# A nanobody on the helix and strands of a Seonamhaeicola protein

An arginine stood near one end of this site, its long, charged side chain projecting from an otherwise largely nonpolar strand beside a leucine-rich helix. The target was a carboxypeptidase-like regulatory domain-containing protein from Seonamhaeicola, possibly a single domain of it.

Target sequence: MKTIKLLLLLFFVGNSYLHAQKITGKVSSSKKGLHAVKVYLKGTAKESTTDKSGLFTIENVEPGTYTIVASYDGYKNVEKEITVEGHVTIIRLVLKEDES

Starting nanobody: QVQLQESGGGLVQAGGSLRLTCALSERVPGLTILGWFRQPPGKEREFVASLRVSSGSTHYTDSVKGRFTISRDNAENTLYLQMNSLKTEDTAVYYCAALVQHPGDPYLSSLYWGQGTQVTVSS

Co-folded model of the target and the binder:
């Protein structure tokens, strides 16, 4: 399970531009990928939307510390501080349904 | 920062062999996967082989199975790619890669590449 999911992420990495830093990852709930989740870096214009498997990529991110946000109707927002320091940052974000 | 240096590339005739070497800077806390990627001329970087540090288990893309072998020397902190029965379509810049899990966040990792080494397979 973990090895197959990591291999899928490695395939996405194979498309990266050599000098560009990028963030790639998956947004899920209850182990299911969530389609059409908005993912963005707070205070920047950098954003993306998840595909049908819950995968996303944010391109051209300079090294530094950011707050990444995942927003989806019916779910509580997830905000996480991350450090972009390698050539690709890989992250998993888990959303919980909003029970209000 | 994790530093990786590839070597061992060159020009070789089809059917020949090369052994690529990747030196890692030092012991890397959080190292989970080591691997090789390649970028053929005019194409995007593609996965070649990986090795999971904890188990030693390996994975290969279909086009190199049976011809390429990934291996590691823990004592010398070195990753290898043995490439046999080379074909012209194996021509690419080969990159060593390391996946490092952040110690304070199990859901956050960083991938590092080396500078690459050119492999050219002539017919």
């Amino acid at each position: 399970m973990k090895t197959i999911k990591l291999l899928l992420l490695l395939f996405f990495v194979g498309n990266s531009y050599l000098h560009a830093q990028k963030i790639t990852g998956k947004v899920s709930s209850s182990k299911k990928g969530l389609h059409a989740v908005k993912v963005y870096l707070k205070g920047t214009a950098k954003e993306s939307t998840t595909d049908k498997s819950g995968l996303f990529t944010i391109e051209n991110v300079e090294p530094g510390t950011y707050t990444i946000v995942a927003s989806y109707d019916g779910y509580k927002n997830v905000e996480k501080e991350i450090t972009v320091e390698g050539h690709v940052t890989i992250i998993r974000l888990v959303l919980k349904e909003d029970e209000s | 920062q994790v530093q990786l240096q590839e070597s061992g590339g060159g020009l070789v005739q089809a059917g020949g062999s090369l052994r690529l070497t990747c030196a890692l800077s030092e012991r890397v806390p959080g190292l989970t996967i080591l691997g090789w990627f390649r970028q053929p001329p005019g194409k995007e970087r593609e996965f070649v082989a990986s090795l999971r540090v904890s188990s030693g288990s390996t994975h290969y893309t279909d086009s190199v199975k049976g011809r390429f072998t990934i291996s590691r020397d823990n004592a010398e902190n070195t990753l290898y790619l043995q490439m046999n029965s080379l074909k012209t379509e194996d021509t690419a810049v080969y990159y060593c890669a390391a996946l490092v899990q952040h110690p304070g966040d199990p859901y956050l990792s960083s991938l590092y590449w080396g500078q690459g080494t050119q492999v050219t397979v002539s017919s």

All structures and binding effects were computed, and none was measured. Residues are numbered sequentially along each chain, without an antibody numbering scheme.

In the starting model, the binder's CDR3 paired backbone to backbone with the target strand from H87 to R92. Residues from CDR1, CDR2 and the framework covered target L6, L7, L10 and F11 on the helix. Each mutant was made from the running best and compared with it.

## CDR3 along the target strand

Y112R replaced a CDR3 tyrosine that rested on target G86. Computed against the starting design, it was flat for binding and was not kept. The arginine hydrogen-bonded to the backbone of target E85, but binder F37 and L111 lost contacts with target L10 and V13, respectively, which may have offset the new bond.

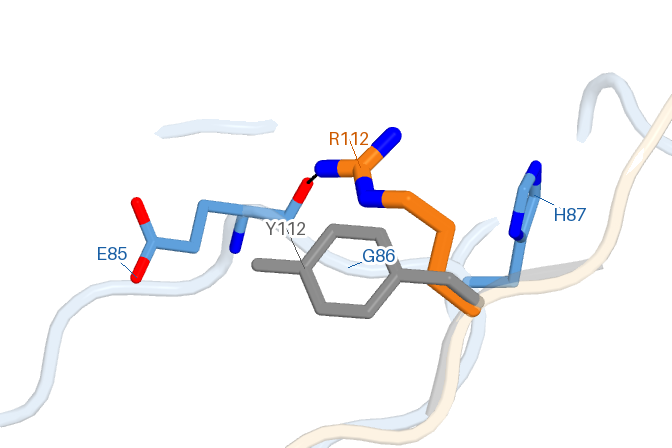
Y112R near target E85, G86 and H87, with the old side chain in gray, the new one in orange and target residues in blue. The close-ups each come from a single predicted structure, whose polar contacts are dashed; the description keeps to bonds found in a majority of the models.

S110H changed a CDR3 serine that only grazed target E85, V88 and T89. Predicted binding improved, and this mutant became the running best. The histidine hydrogen-bonded to the side chain and backbone of target T83 and lay against E85 and T89. A polar ring probably suited this polar patch, reaching groups that serine was too short to engage.

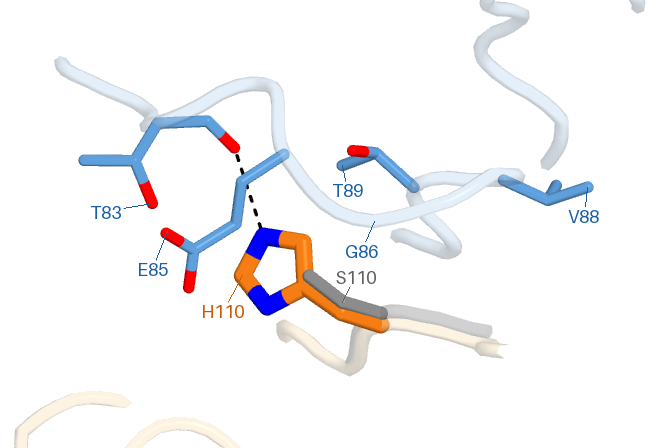
S110H among target T83, E85, G86, V88 and T89.

S109W and Y112W came together in CDR3. S109 had offered only backbone pairing with target I90, while Y112 by now hydrogen-bonded to target E85 as well as resting on G86. Given both, the binder was predicted to bind better, and they were carried forward. W109 kept the pairing and spanned target L6, I90 and R92, while W112 covered E85 and G86. Binder R52 gained a hydrogen bond to target T3, H102 met T83, and H110 moved its backbone-directed bond from T83 to E85. The broad rings plausibly buried more surface, though neither could be credited alone.

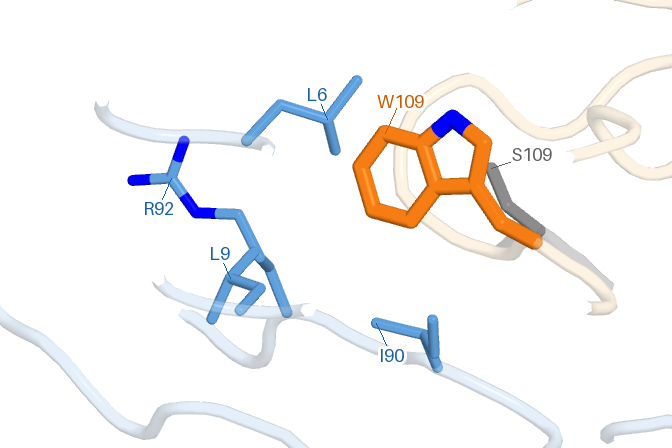
S109W beside target L6, L9, I90 and R92.

S50H and H102W altered a CDR2 serine at the fringe of target L7 and a CDR3 histidine lying on target T83. Adding them was expected to make binding no different, and neither was kept. H50 settled against L7 and W102 stayed on T83, while binder H110 traded its hydrogen bonds to target E85 and T89 for one to the T83 backbone. The extra bulk apparently rearranged contacts without net benefit.

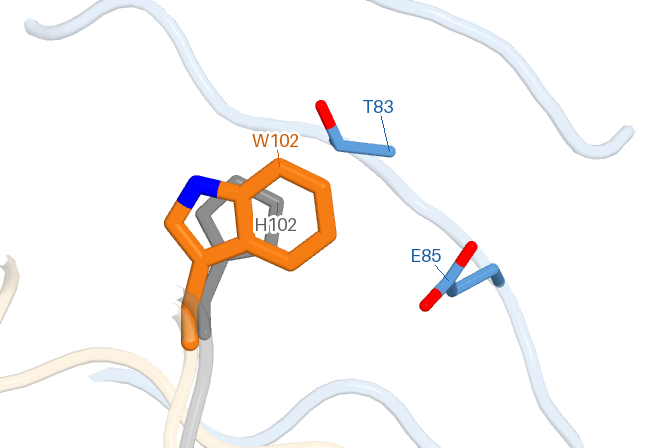
H102W next to target T83 and E85.

L99M and L111M replaced CDR3 leucines, the first touching target L6, the second touching L10 and V88 and pairing with the backbone of H87 and V88. The computed effect on binding was neutral, so the leucines stayed. The binder shifted: M99 met target I90, M111 retained only the pairing, and binder R52 and W109 lost their links to target T3 and L6. Flexible, nonpolar methionines may have been able to adapt to the new position.

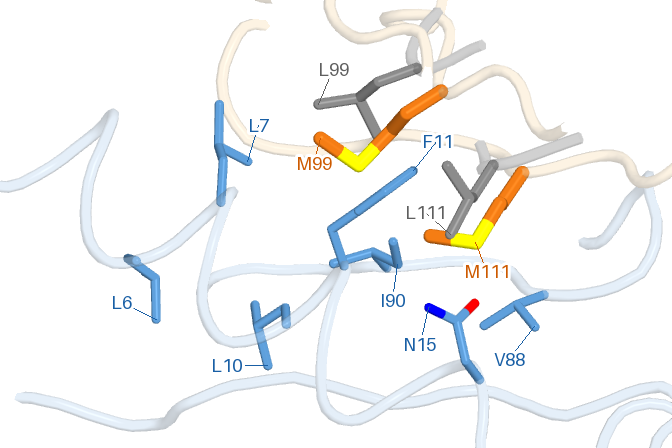
L111M and L99M with target L6, L7, L10, F11, N15, V88 and I90.

H110S and W112Y restored two starting residues, removing the histidine bonded to target E85 and T89 and the tryptophan over E85 and G86. Predicted binding deteriorated, and the reversions were dropped. S110 was again only loosely in contact, Y112 held just G86, and binder R52 and H102 lost their links to target T3 and T83. This agreed with the earlier gain from S110H, but left the share of W112 unresolved.

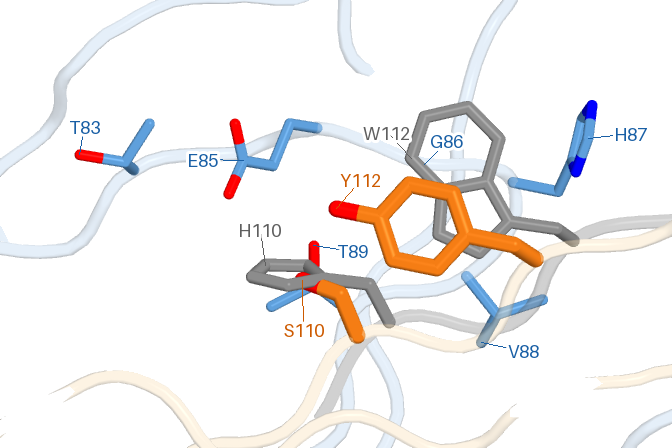
H110S and W112Y near target T83, E85, G86, H87, V88 and T89.

## The helix face and neighboring CDR3 residues

I33V and Y107F trimmed a CDR1 isoleucine on target L6 and L7 and a CDR3 tyrosine that lay along target R92 and paired with its backbone. With these, the binder was predicted to bind no differently, and they were set aside. V33 lost steady contact, F107 preserved both interactions with R92, and binder W113 picked up target V88. The tyrosine hydroxyl and the reach of I33 both seemed dispensable.

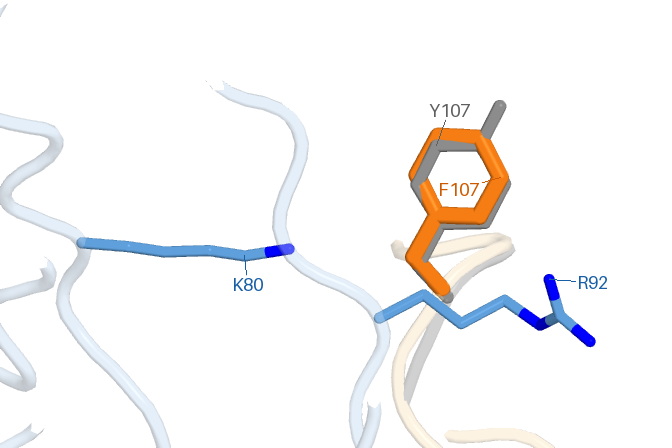
Y107F with target K80 and R92.

P29S changed a CDR1 proline with no lasting target contact. It was expected to leave binding unchanged and was not retained. The serine also stayed clear of the target, so any added loop flexibility apparently mattered little.

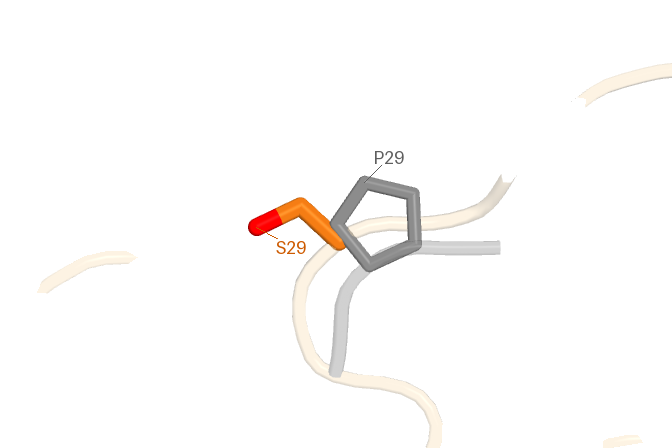
P29S, with no target residue close enough to be drawn.

I33T and W109L replaced the isoleucine on target L6 and L7 and the tryptophan spanning target L6, I90 and R92. Against the running best, the pair computed as flat for binding and was not adopted. T33 merely brushed L6, L109 kept only its backbone pairing with I90, and binder R52 lost its bond to target T3. The contacts did not explain why this cost so little, but tryptophan evidently was not essential at 109.

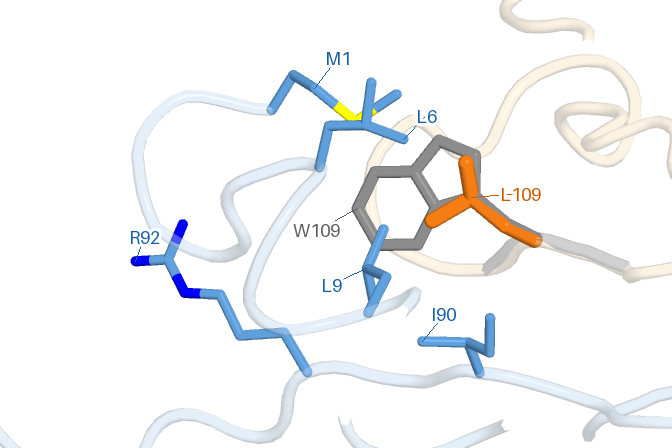
W109L near target M1, L6, L9, I90 and R92.

H110W enlarged the CDR3 ring that touched and hydrogen-bonded to target E85 and T89. Predicted binding held steady, and histidine remained. The binder shifted, with W110 covering target T83, E85 and T89 and bonding to the T83 backbone. Binder W113 gained target V88, while R52 and H102 lost their links to T3 and T83. Both rings offer a flat face and a hydrogen-bond donor, which may explain why either was preferred to serine.

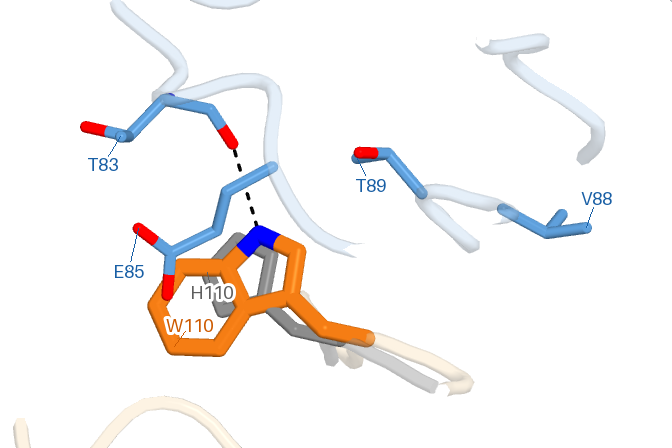
H110W among target T83, E85, V88 and T89.

L99S put a small polar residue in place of the CDR3 leucine touching target L6. Given this substitution, the binder was predicted to bind far worse, and it was rejected. S99 made no steady contact and the binder shifted, so that W109 left target L6 and H102 left T83, although W113 reached V88. Since methionine had been tolerated, the likely problem was lost nonpolar bulk, which may have supported CDR3 against the helix.

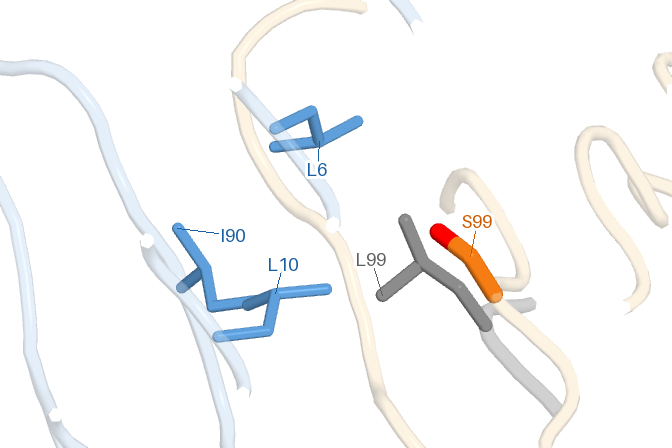
L99S facing target L6, L10 and I90.

R52L removed a CDR2 arginine that lay against target T3 and hydrogen-bonded to it. The substitution was expected to make no difference to binding, and arginine stayed. The leucine hardly reached T3, suggesting that this bond near the end of the helix contributed little.

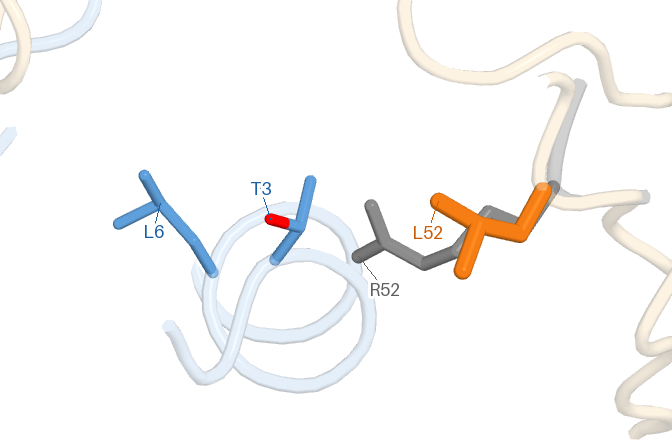
R52L beside target T3 and L6.

## The seam between helix and strands

L108Y and L111F made two CDR3 leucines aromatic. L108 had rested on target I82 and I91, and L111 had touched target L10 and V88 while pairing with H87 and V88. The computed effect was strongly negative for binding, and both were discarded. Y108 left I91, touched target K80, I82 and T89, and bonded to the T83 backbone, while F111 kept only the pairing. Binder R52 and H102 also lost contacts, though W113 gained target V88. Rigid rings may have fitted poorly in spaces suited to leucine, but the blame could not be divided.

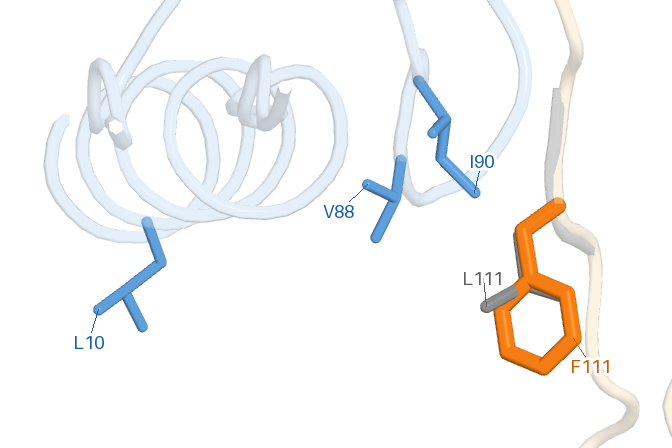
L111F with target L10, V88 and I90.

L99V and P106N changed the CDR3 leucine on target L6 and a CDR3 proline with no steady contact. Predicted binding improved, making this mutant the running best. V99 only skimmed target L10 and N106 made no lasting contact, but binder L111 gained target I90 and W113 gained V88. A smaller residue that was still nonpolar at 99, or a freer backbone at 106, may have let the loop settle closer. Neither substitution was tried alone.

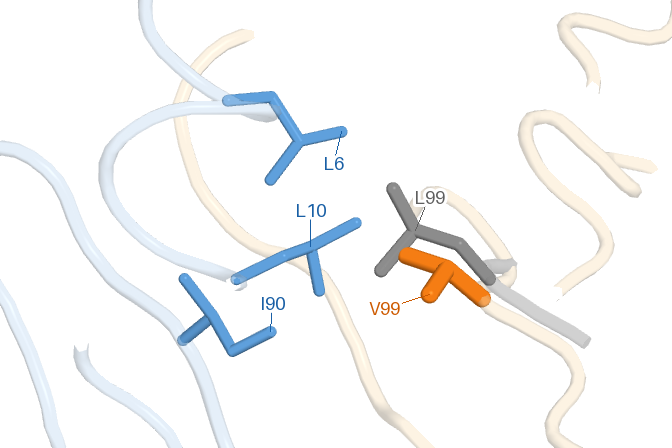
L99V near target L6, L10 and I90.

S50N lengthened the CDR2 serine at the edge of target L7. With it, the binder was predicted to bind about as well, and it was not kept. The asparagine only brushed target L7 and L10, and binder W113 lost target V88. As with histidine earlier, a larger polar group seemed to offer these leucines little.

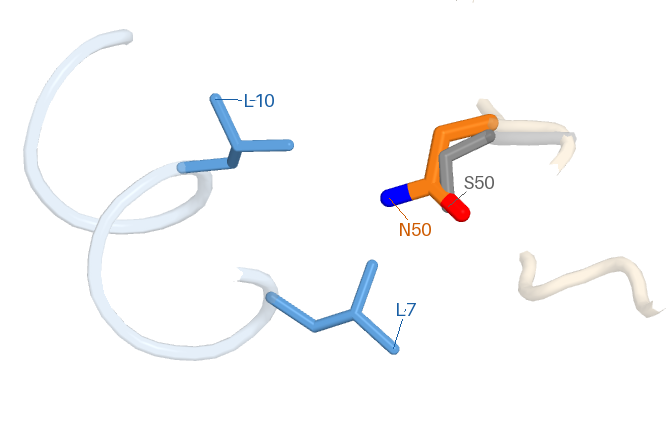
N50 from S50N beside target L7 and L10.

## Charged partners and the paired strand

Y107D placed a negative charge where the CDR3 tyrosine lay along target R92. Adding it was expected to leave binding much the same, so tyrosine stayed. D107 kept the backbone pairing and side-chain contact and formed a salt bridge with R92. The cost of stripping water from the charges may have canceled their attraction.

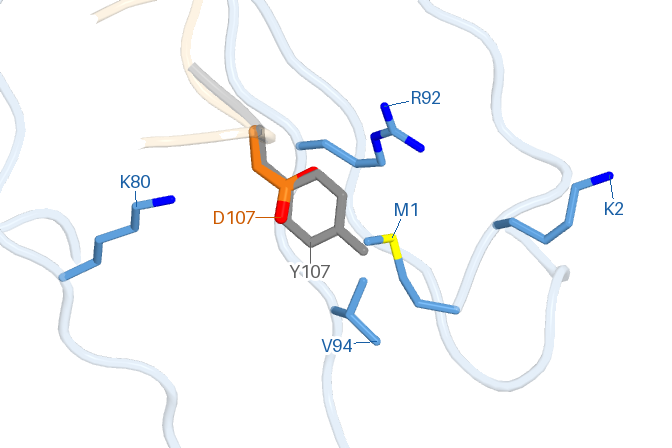
Y107D with target M1, K2, K80, R92 and V94.

D105Y and W109V replaced the CDR3 aspartate salt-bridged to target K80 and the tryptophan across target L6, I90 and R92. The pair computed as negative for binding and was dropped. Y105 touched and hydrogen-bonded to target E81, while V109 held only I90. Binder Y107 moved off the side chain of target R92 toward K80, E81 and I91, and binder L108 and H102 lost I91 and T83. Because leucine had been tolerated at 109, the lost salt bridge was a reasonable suspect, though valine could also have contributed.

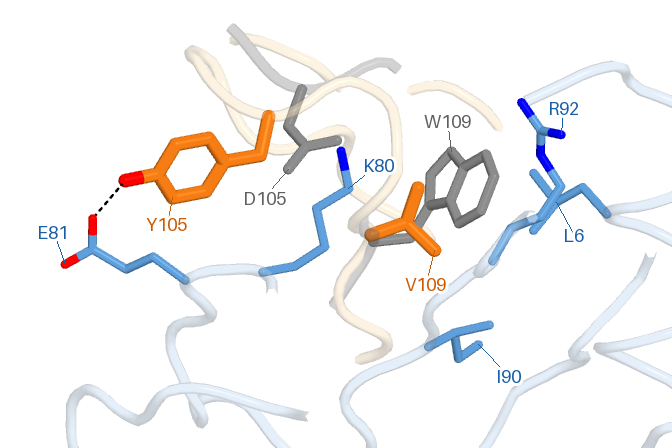
W109V and D105Y near target L6, K80, E81, I90 and R92.

L111I moved the branch point of the CDR3 leucine that touched target V88 and I90 and paired with H87 and V88. Predicted binding deteriorated, and leucine was retained. The isoleucine kept all those contacts and added target V13, so contacts alone did not explain the decline. Branching next to the backbone may have fitted less comfortably than leucine or methionine.

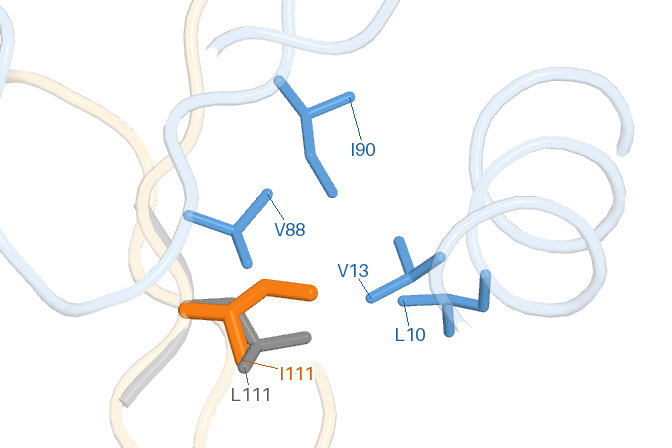
L111I among target L10, V13, V88 and I90.

## The assembled interface

The best design overall carried L99V, P106N, S109W, S110H and Y112W. It was predicted to bind far better than the starting nanobody, with a confidently modelled interface.

Final nanobody: QVQLQESGGGLVQAGGSLRLTCALSERVPGLTILGWFRQPPGKEREFVASLRVSSGSTHYTDSVKGRFTISRDNAENTLYLQMNSLKTEDTAVYYCAAVVQHPGDNYLWHLWWGQGTQVTVSS

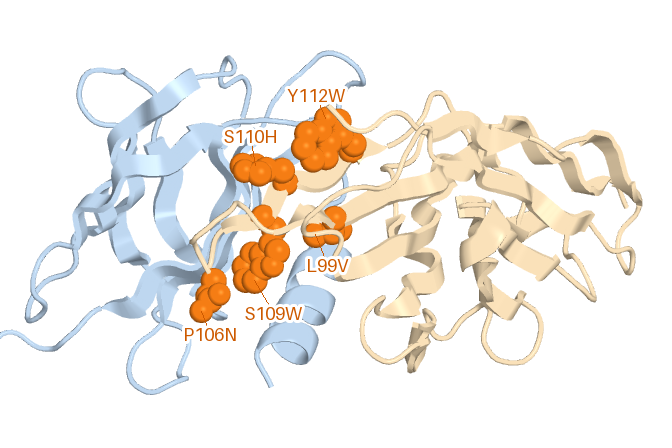
The whole final complex, with the target in pale blue, the binder in pale orange and side chains that differ from the start as orange spheres.

The predictions favored a CDR3 that paired with target H87, V88, I90 and R92 through the backbone of binder positions 107, 109, 111 and 113. The clearest side-chain gain came at binder 110, where a ring able to donate a hydrogen bond suited target T83, E85 and T89. Tryptophans at 109 and 112 were favored as a pair, although 109 also accepted leucine.

Beside the helix, the predictions favored a nonpolar residue at binder 99, with valine doing best alongside N106. They also supported keeping leucines at 108 and 111 and, less certainly, D105 opposite target K80. Binder F37, F47 and H59 covered the helix but were never varied, while 29, 33, 50, 52, 102 and 107 tolerated the substitutions tried without gain.

The choices to avoid were serine at 99 or 110, isoleucine at 111, and the pairs L108Y with L111F and D105Y with W109V. An extra hydrogen bond or salt bridge did not by itself ensure tighter predicted binding.